Interviewer: The target is a HEPN domain-containing protein: MPVTDKQLKRSAEGLAGEARDEAGRRSAISRVYYAAYHRCLRWERSLPAMSPARTRGGVHRQLIARLQTPDVECDSVLAERSRRLGQLLEDQFRRRVDADYHLQASLSASELDDQLSAAREVFEKCAAPNT

The starting antibody Fv, numbered sequentially along each chain, is: VH: QVQLVQSGAEVKKPGASVKVSCKASGYTFTRYGISWVRQAPGQGLEWMGVISIRGTTYYAQKLQGRVTMTTDTSTSTAYMELRSLRSDDTAVYYCARQTDGELDVWGQGTTVTVSS VL: DIQMTQSPSSLSASVGDRVTITCRASEDIEDDLSWYQQKPGKAPKLLIYAANILQTGVPSRFSGSGSGTDFTLTISSLQPEDFATYYCQQSSKSITFGQGTKLEIK

Modelled complex:
Amino acid sequence: MPVTDKQLKRSAEGLAGEARDEAGRRSAISRVYYAAYHRCLRWERSLPAMSPARTRGGVHRQLIARLQTPDVECDSVLAERSRRLGQLLEDQFRRRVDADYHLQASLSASELDDQLSAAREVFEKCAAPNT
Amino acid sequence: QVQLVQSGAEVKKPGASVKVSCKASGYTFTRYGISWVRQAPGQGLEWMGVISIRGTTYYAQKLQGRVTMTTDTSTSTAYMELRSLRSDDTAVYYCARQTDGELDVWGQGTTVTVSS
Amino acid sequence: DIQMTQSPSSLSASVGDRVTITCRASEDIEDDLSWYQQKPGKAPKLLIYAANILQTGVPSRFSGSGSGTDFTLTISSLQPEDFATYYCQQSSKSITFGQGTKLEIK
């Protein structure tokens, strides 16, 4: 059975609701990010042209850069939405890096709430009408 | 139990406006968007728009400029106002709680009749 | 806008029959597909979301399948209370509904 970005998000929200400690919160933060990442990739495929932006780094940084620098063929509504999605994804990416790699960082319940809220906004904006 | 209760039926003349209310209970109102959907007599469902959890609105292109959706979080109530009414706006108007695009809880509907 | 086309527009079936209704999207919507049941004079009721996930409280005789552009709602053993109109709905870009399928019981 294939997995979709929406299924990833629902699974991550379930982890968040069952979190008993910081390790549980970190798991939810990480899984929610990947749901948002894949949703943004799917949304990007619907744009009239791929952003010309290039950056150093992996696929996460490359997607964020492309979203933040939309192609000139995007009208003002699409361009503004792309930049907002890029900012949301960048914020979530930073939380994911902390959750996955920075064991000495302290991640609070409020950071989990922020991650969930940002992901909901990503999915909402990706599904919103272009007008 | 999760519930959406809408205001009562309205009869309007062409050119008027109508404002339908949708009161939510049984859940945290600010965690879900509210979509509005209408259904003309004998016709299918037509999505009108949504007001999101952060108050951002997205309207169907056909209705852009004629519709306004708002919420009052202190009373857990959503509102939909449709202006410059025409006879083809005669329909049952539903509010629905929206998750990731699913409309999982619906109001009972509000009949709006536009006639001269 | 993404157009949703349902097939058939109406059908008649007997209690106990297996019924299938199809829905086709004009472009790839992955699994952003929901199914609704509407009985005369009542609001629609969510049956299936994410193409194949049954909403809480919906009988297990209902199931959904498909991804991409082609989707199917199946009622494995039709009951008298299943007489209704069924709508598919996409939420990949905006929200659009299919035109509906009226299910009549013989």
């Amino acid at each position: 059975m294939p997995v979709t970005d929406k299924q990833l998000k629902r699974s991550a929200e379930g982890l968040a609701g069952e979190a008993r400690d910081e390790a549980g919160r970190r798991s939810a933060i990480s899984r929610v990010y990947y749901a948002a990442y894949h949703r943004c990739l799917r949304w990007e495929r619907s744009l009239p042209a791929m952003s010309p932006a290039r950056t150093r780094g992996g696929v996460h940084r490359q997607l964020i850069a492309r979203l933040q620098t939309p192609d000139v063929e995007c009208d003002s509504v699409l361009a503004e939405r792309s930049r907002r999605l890029g900012q949301l994804l960048e914020d979530q990416f930073r939380r994911r890096v902390d959750a996955d790699y920075h064991l000495q960082a302290s991640l609070s319940a409020s950071e989990l709430d922020d991650q969930l809220s940002a992901a909901r906004e990503v999915f909402e904006k990706c599904a919103a009408p272009n007008t | 139990q999760v519930q959406l209760v809408q205001s009562g039926a309205e009869v309007k003349k062409p050119g008027a406006s109508v404002k339908v209310s949708c009161k939510a209970s049984g859940y945290t109102f600010t965690r879900y968007g509210i979509s509005w959907v209408r259904q003309a007599p004998g016709q299918g469902l037509e999505w009108m728009g949504v007001i999101s959890i952060r108050g951002t609105t997205y309207y169907a292109q056909k209705l852009q400029g004629r519709v306004t959706m708002t919420t009052d979080t202190s009373t857990s109530t959503a509102y939909m106002e449709l202006r410059s009414l025409r006879s083809d706006d005669t329909a049952v108007y539903y509010c629905a709680r929206q998750t990731d695009g699913e409309l999982d809880v619906w109001g009972q509907g509000t009949t709006v009749t536009v006639s001269s | 806008d993404i157009q949703m086309t349902q097939s058939p527009s109406s059908l008649s079936a007997s209690v106990g029959d297996r019924v299938t209704i199809t829905c086709r999207a004009s472009e790839d919507i992955e699994d952003d597909l929901s199914w609704y049941q509407q009985k005369p004079g009542k609001a629609p009721k969510l049956l299936i979301y994410a193409a194949n996930i049954l909403q809480t409280g919906v009988p297990s005789r209902f199931s959904g399948s498909g991804s991409g552009t082609d989707f199917t709602l199946t009622i494995s053993s039709l009951q008298p209370e299943d007489f209704a109109t069924y709508y598919c709905q996409q939420s990949s870009k905006s929200i659009t509904f299919g035109q509906g399928t009226k299910l009549e019981i013989k």

Designer: All structures and binding outcomes here are computed predictions, not measurements.

Interviewer: The first trial is heavy-chain Y58K, in CDR-H2. Tyr58 hydrogen-bonds to target Lys125 and rests against Ala128 and Pro129. Briefly, how does the mutation change binding?

Designer: It sharply erodes predicted binding, so the starting design remains the reference. No reliable pose emerges. Lysine probably can't replace the ring's broad contact, and it brings positive charge near target Lys125.

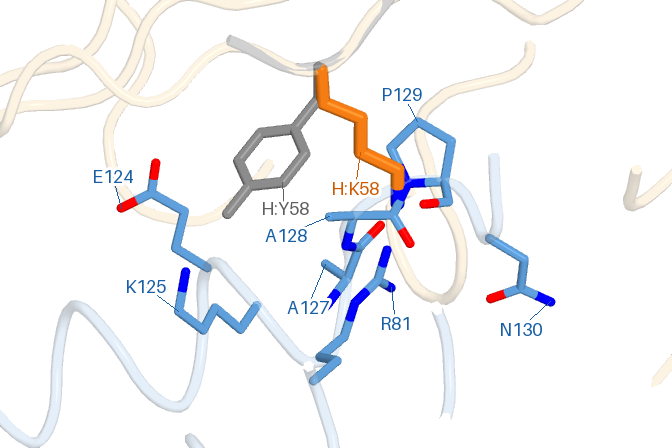
Heavy-chain Y58K laid onto the earlier pose, with the old side chain gray, the new one orange, and target residues including Lys125, Ala128 and Pro129 blue. Each close-up shows one of several predicted models, with close polar atoms joined by dashes; the text counts only contacts that most of the models share.

Interviewer: In CDR-L3, light-chain Ser94 makes a backbone-to-backbone hydrogen bond with target Ala127 and contacts Pro129. In which direction does S94W push binding?

Designer: Far downward, in the prediction. The binder's placement becomes uncertain, but tryptophan may be too bulky where the two backbones meet.

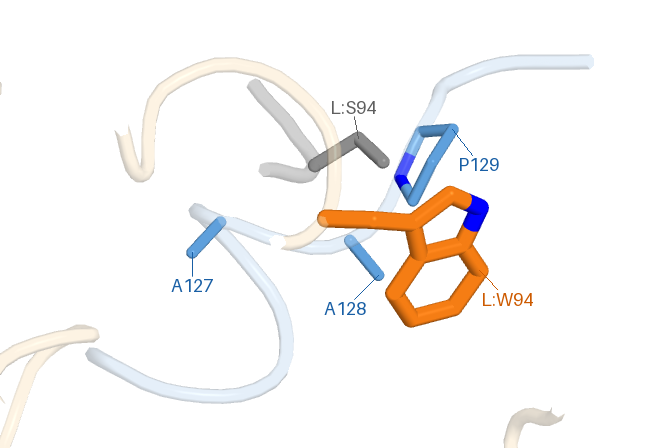
Light-chain S94W with target Ala127, Ala128 and Pro129.

Interviewer: Heavy-chain Y58D puts aspartate in place of the ring beside target Lys125, Ala128 and Pro129. Does the binder become less sticky?

Designer: Yes, it's predicted to be much less sticky, with no dependable pose. Since both charges fare badly here, losing the ring is the likelier common cause.

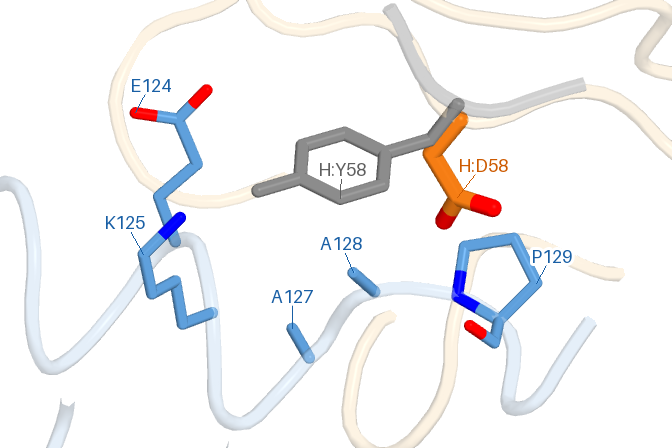
Heavy-chain Y58D laid onto the earlier pose, near target Glu124, Lys125 and Pro129.

Interviewer: Light-chain S94I returns to the serine against target Ala127 and Pro129. What does it do to binding?

Designer: It greatly weakens modelled binding and leaves the contacts unresolved. Isoleucine branches close to the backbone, so it too may crowd the hydrogen bond to target Ala127.

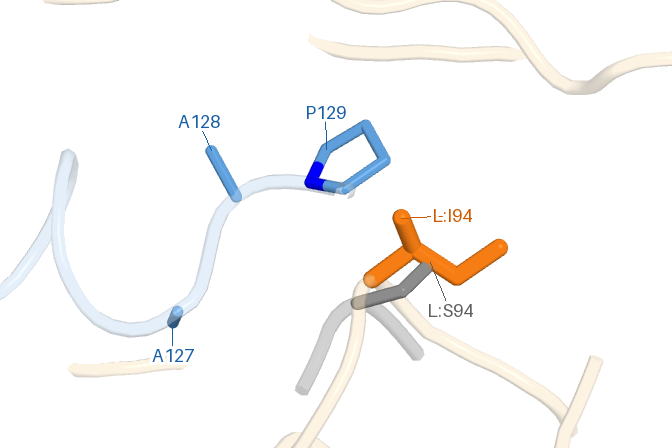
Light-chain S94I beside target Ala127, Ala128 and Pro129.

Interviewer: Heavy-chain Asp100, in CDR-H3, lies against target Lys6 and forms salt bridges with Lys9 and Arg10. Which way does D100Q move binding?

Designer: Predicted binding falls steeply, and the complex has no convincing arrangement. Glutamine can hydrogen-bond, but lacks the negative charge that presumably suits this basic target helix.

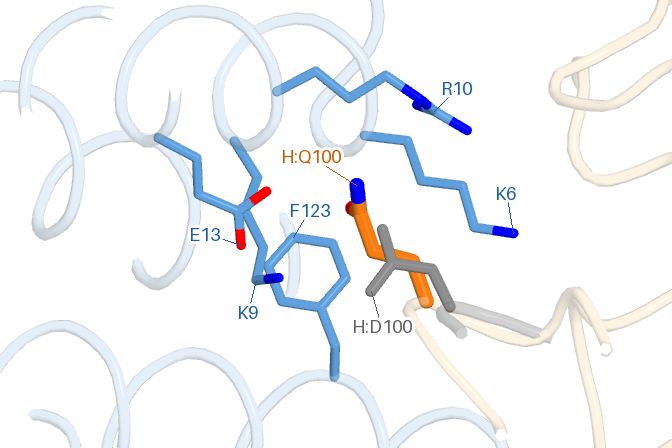
Heavy-chain D100Q with target Lys6, Lys9 and Arg10.

Interviewer: Light-chain Ser92, in CDR-L3, has a backbone hydrogen bond with target Arg39. Is the S92R variant less sticky?

Designer: Yes, far less, by prediction. There's no trustworthy pose to inspect, but a long, positive side chain near target Arg39 and Arg42 could cause both crowding and repulsion.

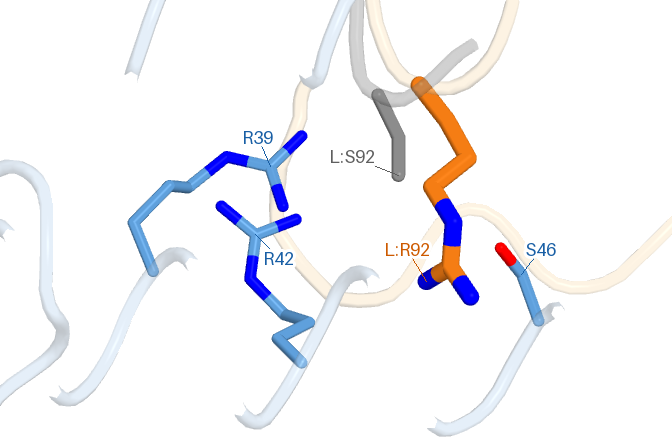
Light-chain S92R with target Arg39, Arg42 and Ser46.

Interviewer: Next door, light-chain Lys93 only grazes target Ser46 and Ala127. How does K93R change binding?

Designer: It boosts predicted binding greatly, and this variant becomes the reference. Arg93 brushes the same target residues plus Ala128 and Asn130, while heavy-chain Arg54 gains close contact with target Glu121. Arginine's broader tip may fit better beside the target's terminal loop, though these light contacts don't explain so large a gain.

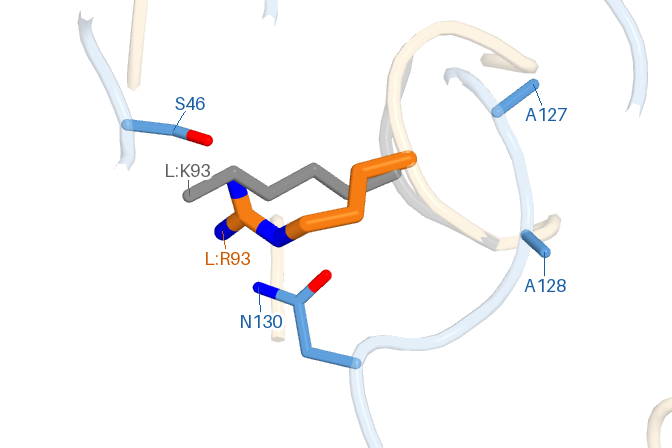
Light-chain K93R with target Ser46, Ala127, Ala128 and Asn130.

Interviewer: In this reference, light-chain Ser92 hydrogen-bonds to target Arg42 as well as Arg39. Where does S92Q send binding?

Designer: Well downward, as modelled. Gln92 still bonds to target Arg42, but the backbone bond with Arg39 is gone, perhaps because the longer side chain shifts the loop. Gains elsewhere, including a salt bridge from heavy-chain Arg31 to target Asp113, don't compensate.

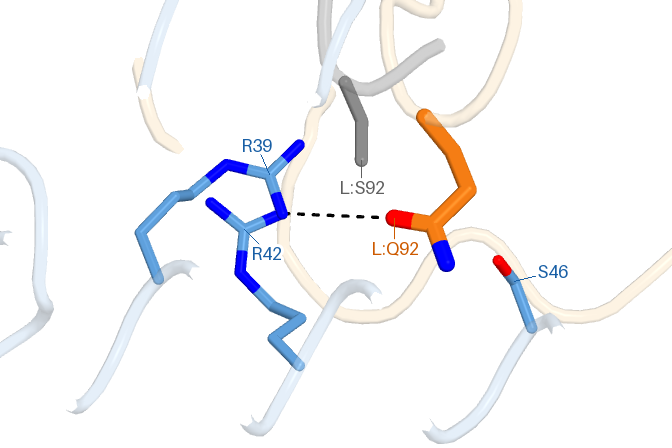
Light-chain S92Q beside target Arg39, Arg42 and Ser46.

Interviewer: Heavy-chain Arg54, in CDR-H2, leans on target Glu121 and forms salt bridges with it and Glu124. Does R54G make the binder less sticky?

Designer: Yes, it's expected to be much less sticky. Glycine makes no lasting target contact. Heavy-chain Ile53 now meets target Arg120, but light-chain Ser92 loses its bond with target Arg39. The main cost is probably giving up a positive charge that reaches both glutamates.

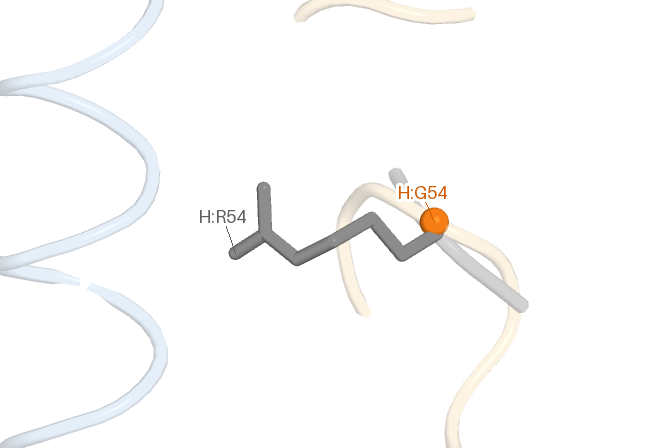
Heavy-chain R54G, with the old binder laid onto the new pose and no target residue close enough to be drawn.

Interviewer: In the same loop, heavy-chain Thr56 just skims target Glu124. What effect does T56W have on binding?

Designer: It erodes predicted binding severely, even though Trp56 settles against target Glu121. The contacts don't explain that, although the large ring might disturb the neighbouring salt bridges.

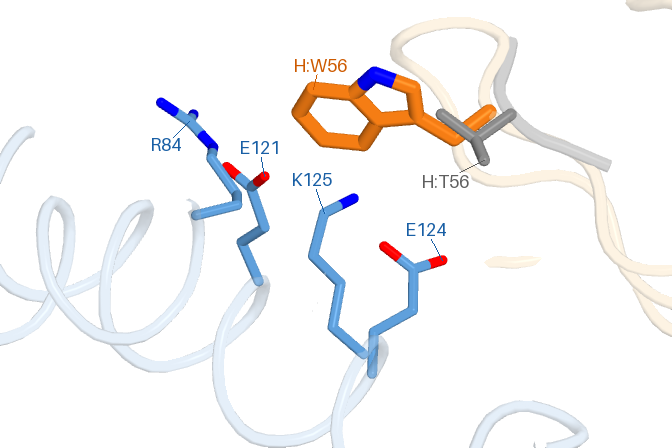
Heavy-chain T56W with target Arg84, Glu121, Glu124 and Lys125.

Interviewer: Heavy-chain Asp100 now has a backbone hydrogen bond with target Lys6 and a salt bridge with Lys9, but sits near the like-charged Glu13. In which direction does D100S push binding?

Designer: Strongly downward in the prediction, with no settled pose. Any relief from repulsion seems to matter less than the charge pairing with target Lys9.

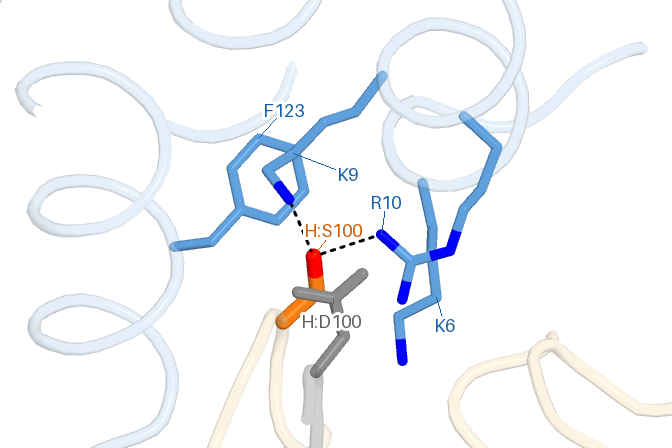
Heavy-chain D100S with target Lys6, Lys9, Arg10 and Phe123.

Interviewer: Light-chain Asp32, in CDR-L1, forms salt bridges with target Lys6 and Arg42. With D32A, does stickiness drop?

Designer: Yes, computed stickiness drops a long way, and the binding geometry is uncertain. Alanine can make neither salt bridge, so the binder likely loses an anchor joining two helical stretches of the target.

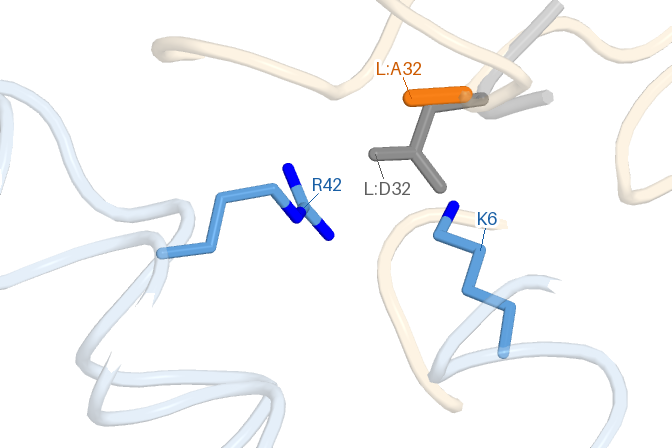
Light-chain D32A with target Lys6 and Arg42.

Interviewer: Heavy-chain D100Y swaps the aspartate by target Lys6 and Lys9 for an aromatic ring. How does binding respond?

Designer: Predicted binding is far weaker, again without a reliable placement. Glutamine, serine and tyrosine differ widely in size but are all neutral, which suggests the charge is what counts.

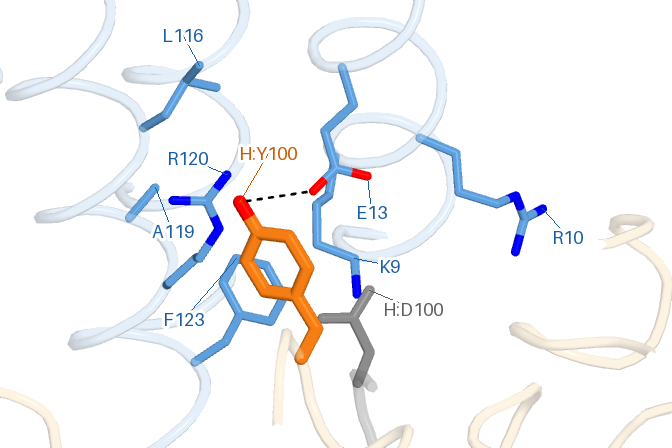
Heavy-chain D100Y with target residues including Lys9, Arg10, Arg120 and Phe123.

Interviewer: Light-chain S92W replaces the serine bonded to target Arg39 and Arg42. Which way does binding go?

Designer: Sharply down, as modelled. Trp92 lies against target Arg42 but loses both hydrogen bonds, and a new one from light-chain Ser91 to target Lys6 doesn't make up for them. Together with arginine and glutamine, this points to a site suited to a small polar residue.

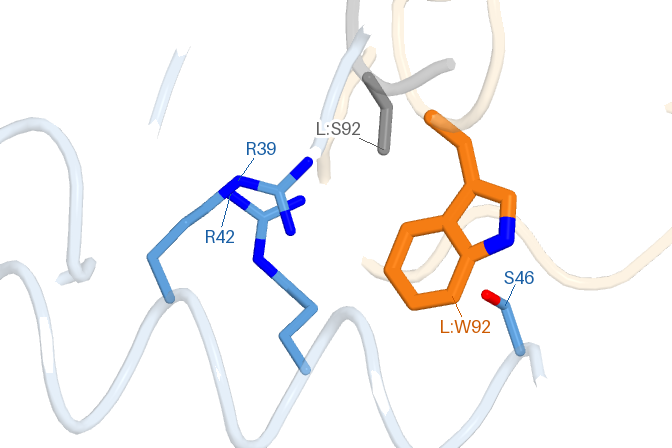
Light-chain S92W with target Arg39, Arg42 and Ser46.

Interviewer: Light-chain S94G removes the side chain touching target Pro129, at the residue whose backbone bonds to Ala127. Does the binder become less sticky?

Designer: No, it's predicted to become stickier, so S94G joins K93R in the reference. Gly94 gives up the contact with target Pro129 but keeps the backbone bond. Light-chain Arg93 now rests on target Asn130, and heavy-chain Asp100 is no longer close to target Glu13. Glycine's small size and flexibility may let the loop seat better, consistent with the losses for tryptophan and isoleucine.

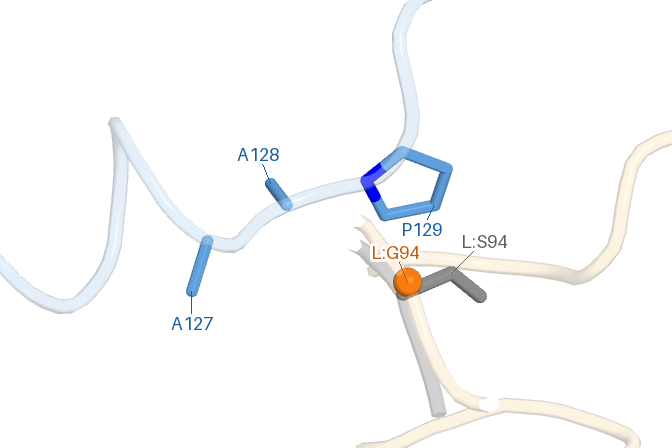
Light-chain S94G with target Ala127, Ala128 and Pro129.

Interviewer: Light-chain Glu30, in CDR-L1, contacts target Thr4 and Arg42, forms a salt bridge with that arginine, and sits near the like-charged Asp5. How does E30Y change binding?

Designer: It boosts predicted binding and is carried into the reference. Tyr30 lies against target Met1 and Arg42. The salt bridge goes, but the ring's contacts and the end of repulsion from target Asp5 plausibly outweigh it.

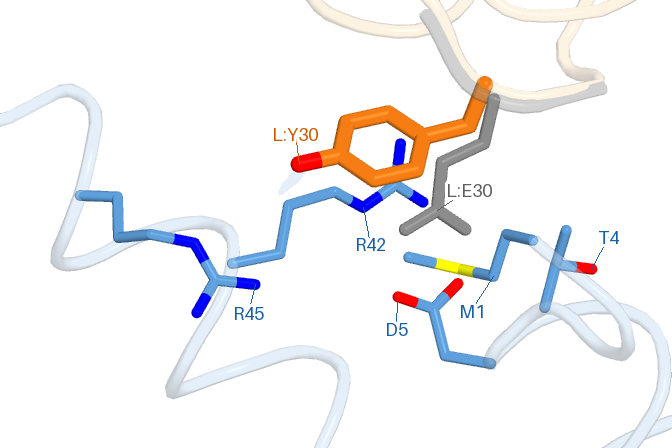
Light-chain E30Y with target Met1, Thr4, Asp5, Arg42 and Arg45.

Interviewer: Heavy-chain Tyr58 now hydrogen-bonds to target Glu124 and sits against it, Ala128 and Pro129. In which direction does Y58M push binding?

Designer: Far downward, by prediction. Met58 keeps only the contact with target Ala128. Elsewhere, heavy-chain Arg31 pairs with target Asp113, while heavy-chain Arg54 comes near the positive target Arg84. Hydrophobicity alone apparently can't replace tyrosine's flat ring and hydroxyl.

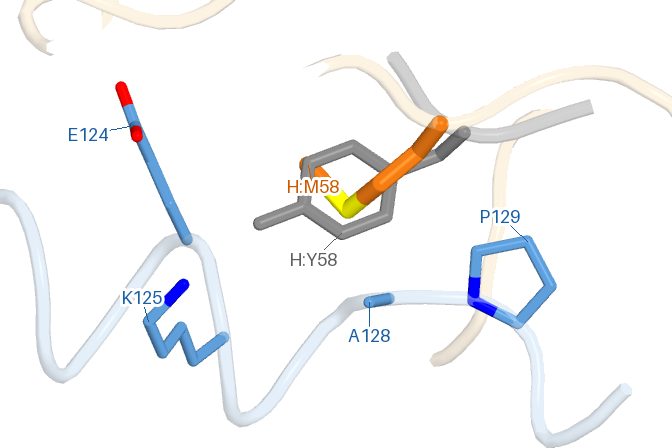
Heavy-chain Y58M with target Glu124, Lys125, Ala128 and Pro129.

Interviewer: Which design comes out best overall?

Designer: The one with light-chain E30Y, K93R and S94G. It's predicted to bind far better than the starting design, and its interface is modelled with confidence. Its sequence is: VH: QVQLVQSGAEVKKPGASVKVSCKASGYTFTRYGISWVRQAPGQGLEWMGVISIRGTTYYAQKLQGRVTMTTDTSTSTAYMELRSLRSDDTAVYYCARQTDGELDVWGQGTTVTVSS VL: DIQMTQSPSSLSASVGDRVTITCRASEDIYDDLSWYQQKPGKAPKLLIYAANILQTGVPSRFSGSGSGTDFTLTISSLQPEDFATYYCQQSSRGITFGQGTKLEIK

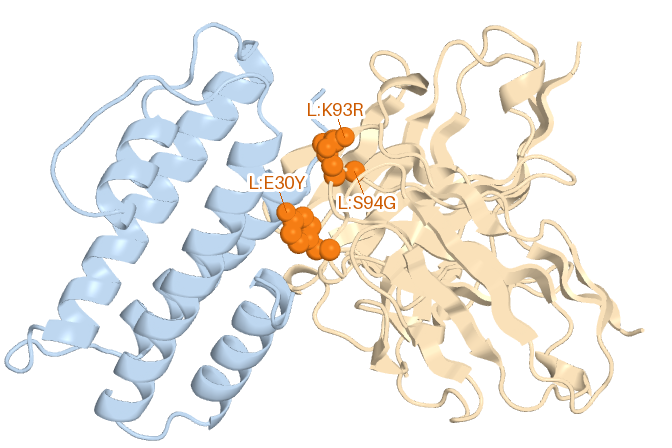
The whole final complex, with the target pale blue, the binder pale orange and the side chains that differ from the start as orange spheres.

Interviewer: What does this target want from a binder?

Designer: The predictions favor matching charges along its helices: acidic heavy-chain Asp100 for target Lys9, acidic light-chain Asp32 for target Lys6 and Arg42, and basic heavy-chain Arg54 by target Glu121 and Glu124. Heavy-chain Glu102 also pairs with target Lys6 and Arg10, though no trial tests it.

At the target's C-terminal loop, they favor tyrosine at heavy-chain 58, arginine at light-chain 93 and glycine at light-chain 94, whose backbone bonds to target Ala127. Around target Arg42, they favor a small, hydrogen-bonding serine at light-chain 92 and tyrosine over glutamate at light-chain 30.

They argue against neutralizing the charged anchors, removing the ring at heavy-chain 58, or adding bulk at heavy-chain 56 or light-chain 92 and 94.